Client: What surface of the target does this binder cover? The target is bacilliredoxin SAOUHSC_01610, a bacterial protein, and the design is a 63-residue minibinder.

Target sequence: MDMNFDLYMNGVVEQARNEIESAGYEQLTTAEDVDKVLKQDGTTLVMINSVCGCAGGIARPAASHALHYDVLPDRLVTVFAGQDKEATQRAREYFEGYAPSSPSFALVKDGKITEMIERHQIEGHDVMNVINQLQTLFNKYCEER

Starting binder: NREELIKELEHYLQIYLYYFSKFIKAEEKYSSPEEIYKYFTYDMYEEGKYALERAIKLLKELR

In silico complex, binder last:
């Protein structure tokens, strides 16, 4: 058993970053990057990534598969809770009225939060349920592409 | 099977110990709670807690 916790965690984090980036989400690692994206007109889906089991088993698969749809956000981005602290903190300042939650999804429209899918709506639900929640959110706020 | 459960248990214990070690390092460097919690954030606490809760569940399954 490898007892180097930093080395082990680096592998876990790298895998989680690669998975969400491969699904088409842009990783935001600074507060400045968050502002550049979230202040834009149109719709942005923010995936709040995490090393927790329901992120890997439910949220990231749902984030990928929900995109097989004709109504989609204009932009897809992610911040990594517990890893990219400044980016996550800054993103959460846009999520007015919501307590911190990870994993989670936030839909931002024209620089303002619309709705979130929070941890309690992800944990204990199957992947298809979360895909349906995401696509419902897309239908509500986004345009057909 | 039992070996897969043990490997999953080790996974979550390593995640917990990673965050615990980060807290200890912050506490060693800084004397005020404000400084400590700037470096050891709520997210890090929640991730460690979740990992420990998962480890406890896995231990019960190994019984």
């Amino acid at each position: 058993m490898d007892m180097n916790f930093d080395l082990y965690m680096n592998g876990v984090v790298e895998q989680a970053r690669n998975e969400i980036e491969s699904a088409g989400y842009e990783q935001l690692t600074t507060a400045e990057d968050v502002d550049k994206v979230l202040k834009q007109d149109g719709t942005t889906l923010v995936m709040i990534n995490s090393v927790c089991g329901c992120a890997g088993g439910i949220a990231r698969p749902a984030a990928s598969h929900a995109l097989h749809y004709d109504v989609l956000p204009d932009r897809l981005v992610t911040v990594f809770a517990g890893q990219d602290k400044e980016a996550t903190q800054r993103a959460r300042e846009y999520f007015e009225g919501y307590a911190p939650s990870s994993p989670s999804f936030a839909l931002v429209k024209d620089g303002k939060i619309t709705e979130m899918i929070e941890r309690h709506q992800i944990e204990g639900h199957d992947v298809m349920n979360v895909i349906n929640q995401l696509q419902t959110l897309f239908n509500k706020y986004c345009e057909e592409r | 099977n039992r070996e897969e459960l043990i490997k999953e248990l080790e996974h979550y214990l390593q995640i917990y110990l990673y965050y615990f070690s980060k807290f200890i390092k912050a506490e060693e460097k800084y004397s005020s709670p404000e400084e400590i919690y700037k470096y050891f954030t709520y997210d890090m606490y929640e991730e460690g807690k979740y990992a420990l809760e998962r480890a406890i569940k896995l231990l019960k399954e190994l019984r």

Consultant: The binder's first helix lies against the target helix bearing Phe5, Asp6, Tyr8 and Met9. Its second and third helices reach a more polar patch that includes target Ser50, Lys85, Arg92 and Arg119. All structures and binding changes here are computed predictions, unconfirmed by measurement.

Client: What does the mutation E47S do in the binder's third helix?

Consultant: It is predicted to weaken binding greatly. Binder Glu47 hydrogen bonds to target Ser50, and with serine no reliable binding pose emerges. Serine may be too short to replace the carboxylate.

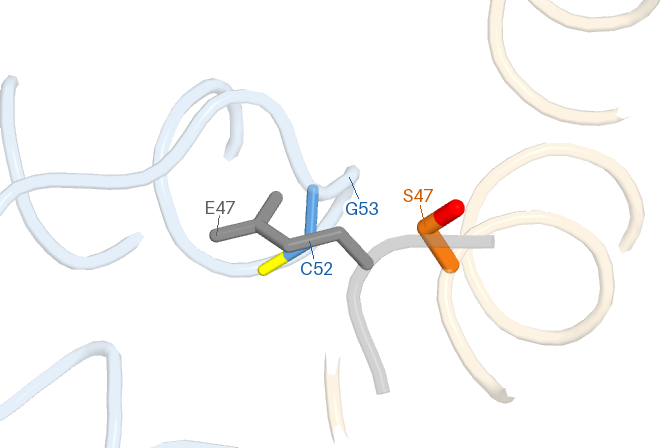
E47S near target Cys52 and Gly53, with the old binder overlaid on the new pose, the old side chain gray, the new one orange and target residues blue. In every panel, a dashed line is a polar contact in that particular model; the text counts only contacts that most of the models share.

Client: And D43M, on the same helix?

Consultant: A large predicted loss. Binder Asp43 rests against target Ala81 and forms a salt bridge with Arg92. Methionine cannot pair with that charge, which may be why the binder's placement becomes uncertain.

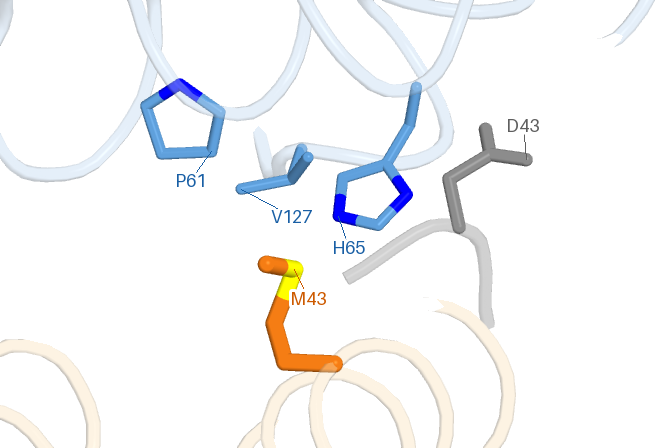
D43M with target Pro61, His65 and Val127, the old binder overlaid on the new pose.

Client: What about the smaller alanine, D43A?

Consultant: That too is predicted to be very harmful, with no dependable pose. Since long and short nonpolar replacements fare alike, the missing carboxylate is the likelier cause than size.

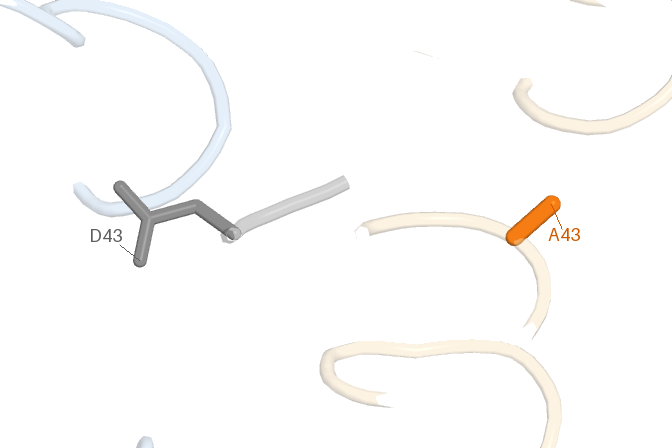
D43A, with the old binder overlaid on the new pose.

Client: How does Y19R fare in the first helix?

Consultant: Predicted affinity decreases sharply. Binder Tyr19 touches target Met9 and hydrogen bonds to Gln83, whereas arginine leaves the docking unresolved. A flexible, charged chain probably suits Met9 less than a ring does.

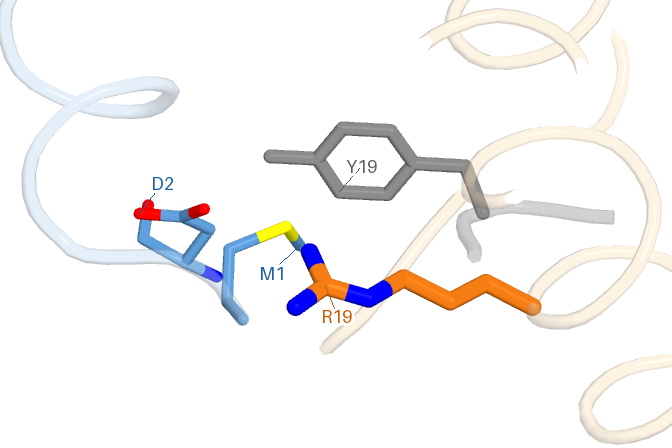
Y19R near target Met1 and Asp2, the old binder overlaid on the new pose.

Client: And next door, Y18I?

Consultant: It is expected to reduce affinity greatly. Binder Tyr18 spreads across target Phe5, Asp6 and Met9. Isoleucine presumably cannot span that area, and no trustworthy pose results. The starting design remains the running best.

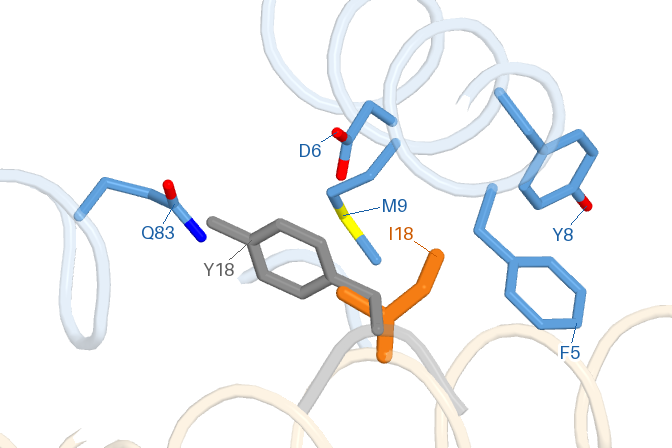
Y18I among target Phe5, Asp6, Tyr8 and Met9.

Client: What happens with Q14M?

Consultant: A predicted gain, and this candidate becomes the running best. Binder Met14 lies against target Phe5 and Tyr8 as glutamine does, but its nonpolar chain probably suits those rings better. Elsewhere, binder Tyr12 gains a hydrogen bond to the target's Gly53 backbone, while binder Ile15 and Met44 reach target Val51 and Lys85, respectively.

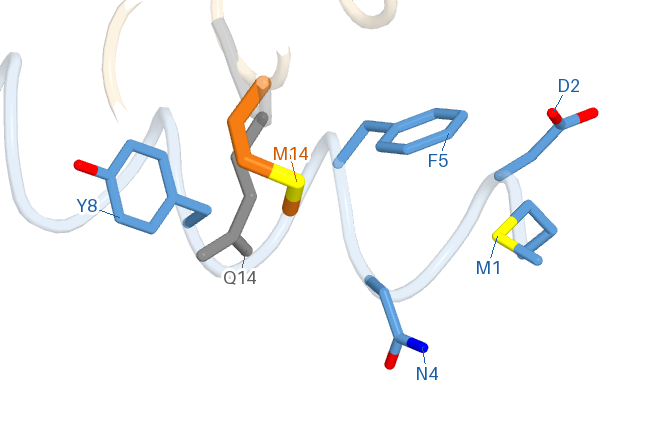
Q14M beside target Asn4, Phe5 and Tyr8.

Client: What about reversing a charge with E10K?

Consultant: It is predicted to be harmless, but is not kept. Neither side chain at this first-helix position steadily contacts the target. The new binder Tyr12 and Ile15 contacts disappear, as does a hydrogen bond from binder Glu47 to target Ser102, without evident cost.

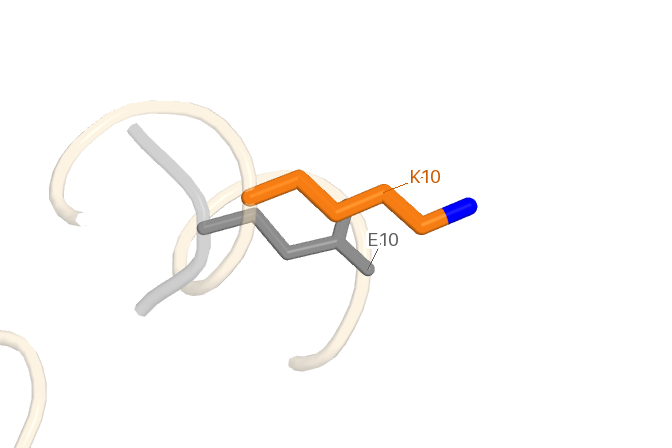
The E10K site on the binder.

Client: How do I15V, L17M and Y18K fare together?

Consultant: They are predicted to weaken binding severely. In the running best, binder Ile15 meets target Met9 and Val51, while binder Leu17 and Tyr18 both cover target Phe5. The candidate has no reliable pose. Losing the ring at 18 is a plausible cause, given Y18I, but the mutations cannot be separated.

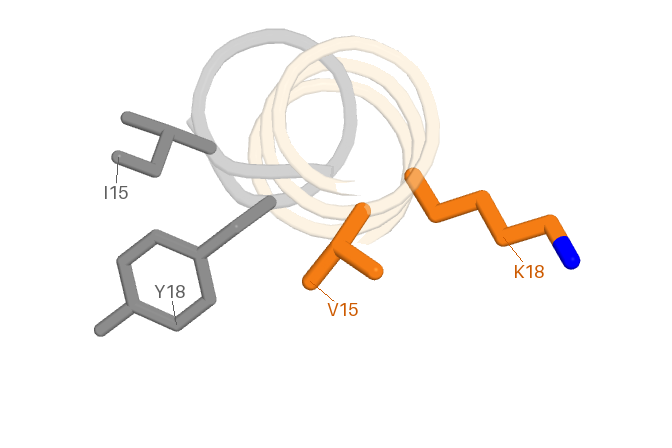
Y18K and I15V, with the old binder overlaid on the new pose.

Client: And S21K, further along that helix?

Consultant: A large predicted loss. Binder Ser21 only grazes target Asp2 and Phe5. Lysine makes a salt bridge with target Asp6, but binder Lys22 and Tyr18 lose their contacts with that residue, and binder Tyr19 leaves target Met9. These tyrosines gain contacts at target Gln83 and Gly82, so the new bridge seems to come at the expense of a better arrangement.

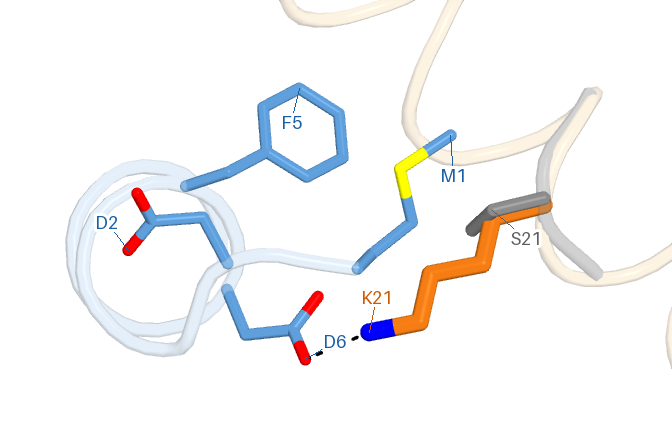
S21K near target Asp2, Phe5 and Asp6.

Client: What does removing a hydroxyl with Y19F do?

Consultant: Predicted affinity increases, and the mutation joins Q14M in the running best. Binder Phe19 gives up the hydrogen bond to target Gln83, keeps Met9 and adds Val51, while binder Tyr12 settles against target Gly53. The added nonpolar contact may explain the gain.

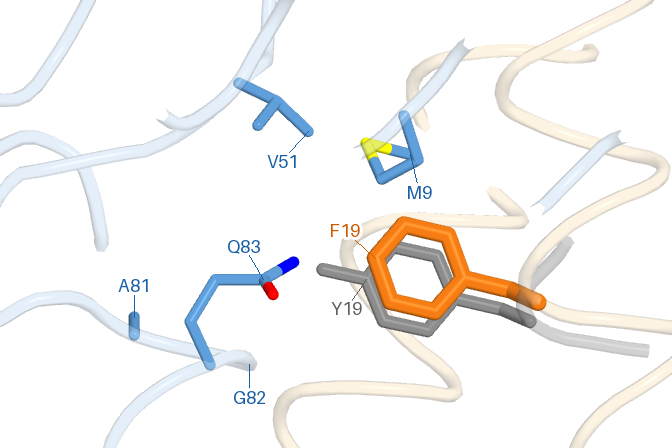
Y19F among target Met9, Val51 and Gln83.

Client: What about Y39D in the second helix, with E47D and Y50D in the third?

Consultant: The combination is predicted to strengthen binding, and all three are carried forward. Binder Asp39 keeps the backbone hydrogen bond to target Lys85 and adds a salt bridge to it. Binder Asp47 retains the bond to target Ser50, loses that to Ser102 and touches Val51. Where binder Tyr50 leans on target Arg119, Asp50 forms a salt bridge, also touching target Cys52 and hydrogen bonding to the Gly53 backbone.

Binder Asp50 sits near the like charge of target Glu123, but binder Arg54 now pairs with that glutamate and contacts Gly53. Binder Tyr12 loses its hydrogen bond. Better charge matching is a reasonable explanation, though no single mutation can take the credit.

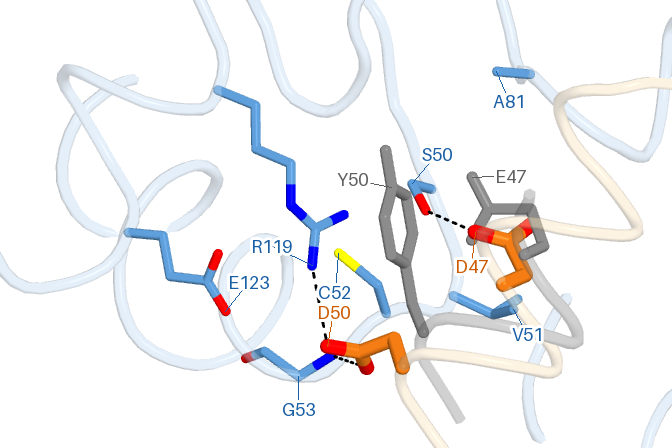
E47D and Y50D with target Ser50, Val51, Cys52, Gly53, Arg119 and Glu123.

Client: How does S21K fare on this running best?

Consultant: Again it is predicted to be very harmful. Binder Ser21 has no steady contact here, yet lysine leaves the binding mode uncertain. Disruption around target Asp6 is possible, but this candidate cannot show it.

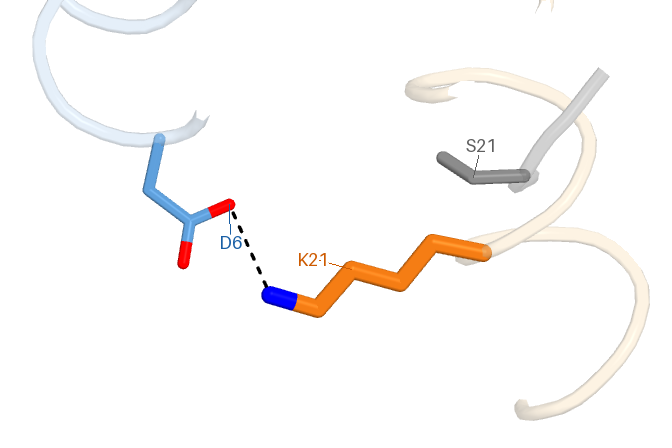
S21K near target Asp6, the old binder overlaid on the new pose.

Client: And putting the hydroxyl back with F19Y?

Consultant: Predicted affinity is about unchanged, so binder Phe19 stays. Tyrosine regains the bond to target Gln83 and now touches both Met9 and Val51. That suggests the earlier gain reflects how the ring sits, more than any penalty on the hydroxyl.

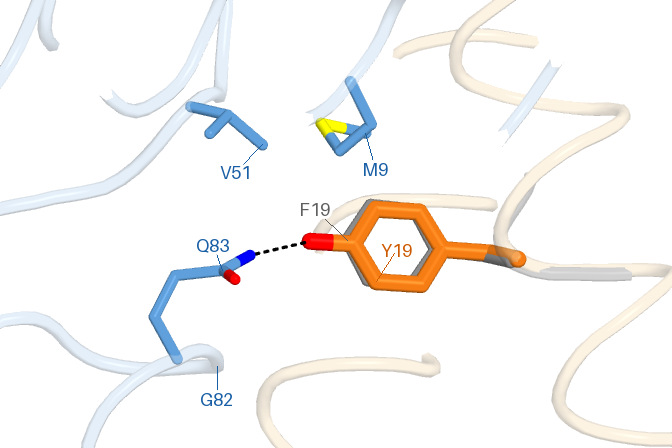
F19Y among target Met9, Val51 and Gln83.

Client: What does L17G do?

Consultant: It is expected to reduce affinity sharply. Binder Leu17 covers target Phe5, and glycine yields no dependable pose. It removes the side chain and tends to loosen helices, and either effect could matter.

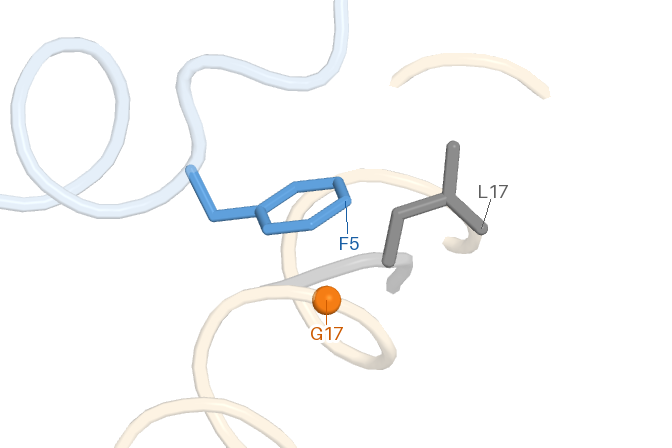
L17G beside target Phe5.

Client: And F20L, also in the first helix?

Consultant: It is predicted to be harmless, and is not adopted. Neither residue steadily touches the target. Binder Lys25 gains a salt bridge to target Asp2, without apparent benefit.

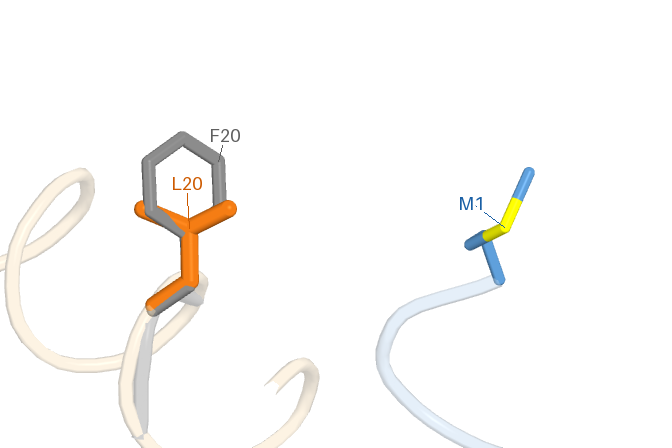
F20L near target Met1.

Client: How about D39P?

Consultant: A predicted loss. Binder Pro39 preserves the backbone hydrogen bond to target Lys85 but gives up the salt bridge. This suggests the aspartate's charge contributes, although proline may also strain the helix.

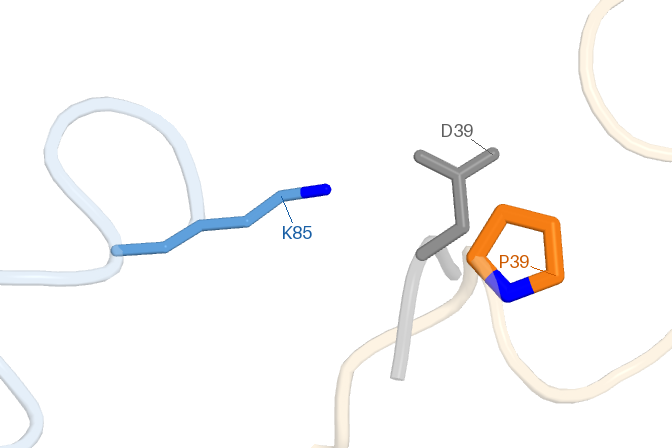
D39P beside target Lys85.

Client: What happens with Y12T in the first helix?

Consultant: Predicted affinity decreases steeply. Binder Tyr12 lies against target Gly53, where the lack of a side chain can let a ring approach the backbone. Threonine probably cannot reach, and the pose becomes unreliable.

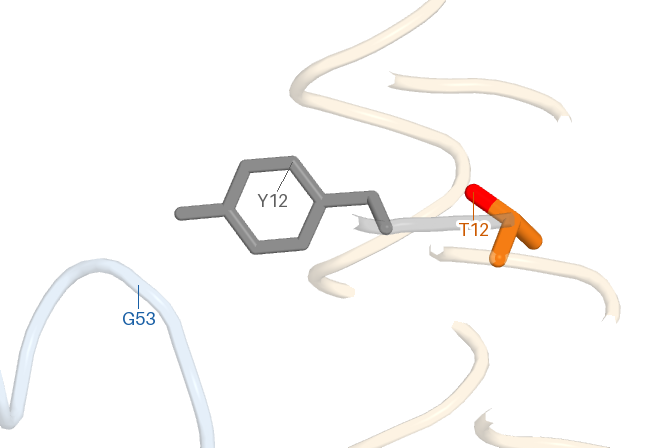
Y12T near target Gly53.

Client: And Y12F?

Consultant: Another large predicted loss, with the docking unresolved, so a ring alone seems insufficient. The contacts do not explain this, since binder Tyr12 shows no hydrogen bond to the target in the running best.

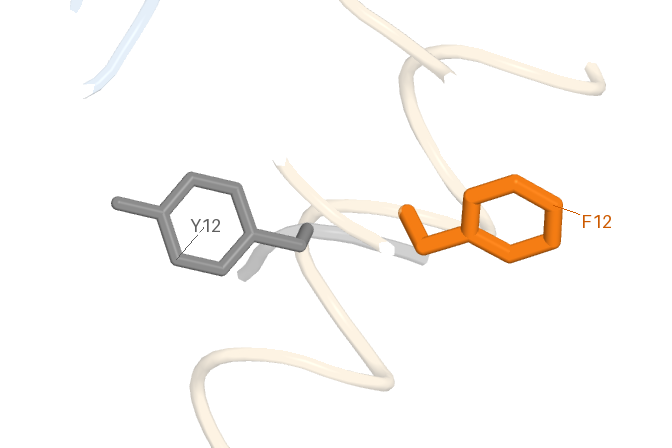
Y12F, with the old binder overlaid on the new pose.

Client: What about K22H?

Consultant: It is predicted to be neutral, and the running best stands. Binder Lys22, in the first helix, now only brushes target Asp6. Histidine hydrogen bonds to it, with no clear advantage.

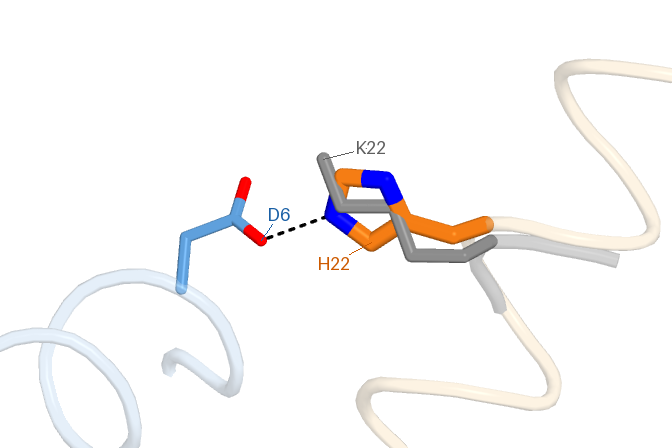
K22H beside target Asp6.

Client: Which design comes out best overall?

Consultant: The one carrying Q14M, Y19F, Y39D, E47D and Y50D. It shows a large predicted gain over the start, with a confidently modelled interface.

Final binder: NREELIKELEHYLMIYLYFFSKFIKAEEKYSSPEEIYKDFTYDMYEDGKDALERAIKLLKELR

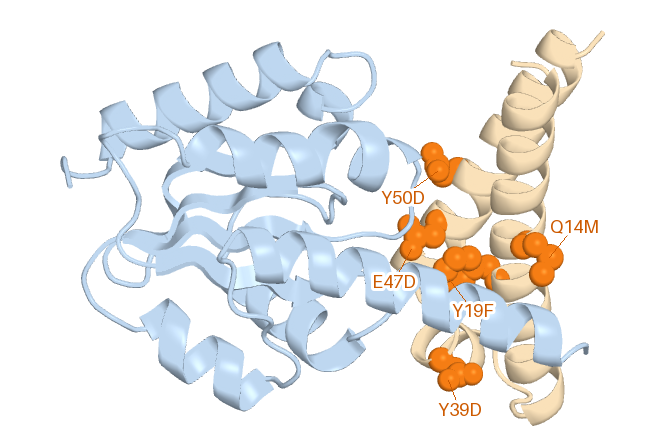
The whole final complex, with the target pale blue, the binder pale orange and side chains that differ from the start as orange spheres.

Client: So what does this target want from a binder?

Consultant: Around target Phe5, Tyr8, Met9 and Val51, the predictions favor broad nonpolar cover from binder Met14, Leu17, Tyr18 and either phenylalanine or tyrosine at 19. Against target Gly53, they favor tyrosine specifically at binder position 12. On the polar patch they favor carboxylates, with binder Asp39, Asp43, Asp47 and Asp50 facing target Lys85, Arg92, Ser50 and Arg119, respectively, though the aspartates at 47 and 50 are supported only as part of a combination.

Binder positions 10, 20 and 22 tolerate the replacements tried. The predictions argue against removing the acids at 39, 43 or 47, trimming the side chains at 12, 17 or 18, and placing arginine at 19 or lysine at 21. A new salt bridge is expected to be a poor bargain if it unseats the contacts around it.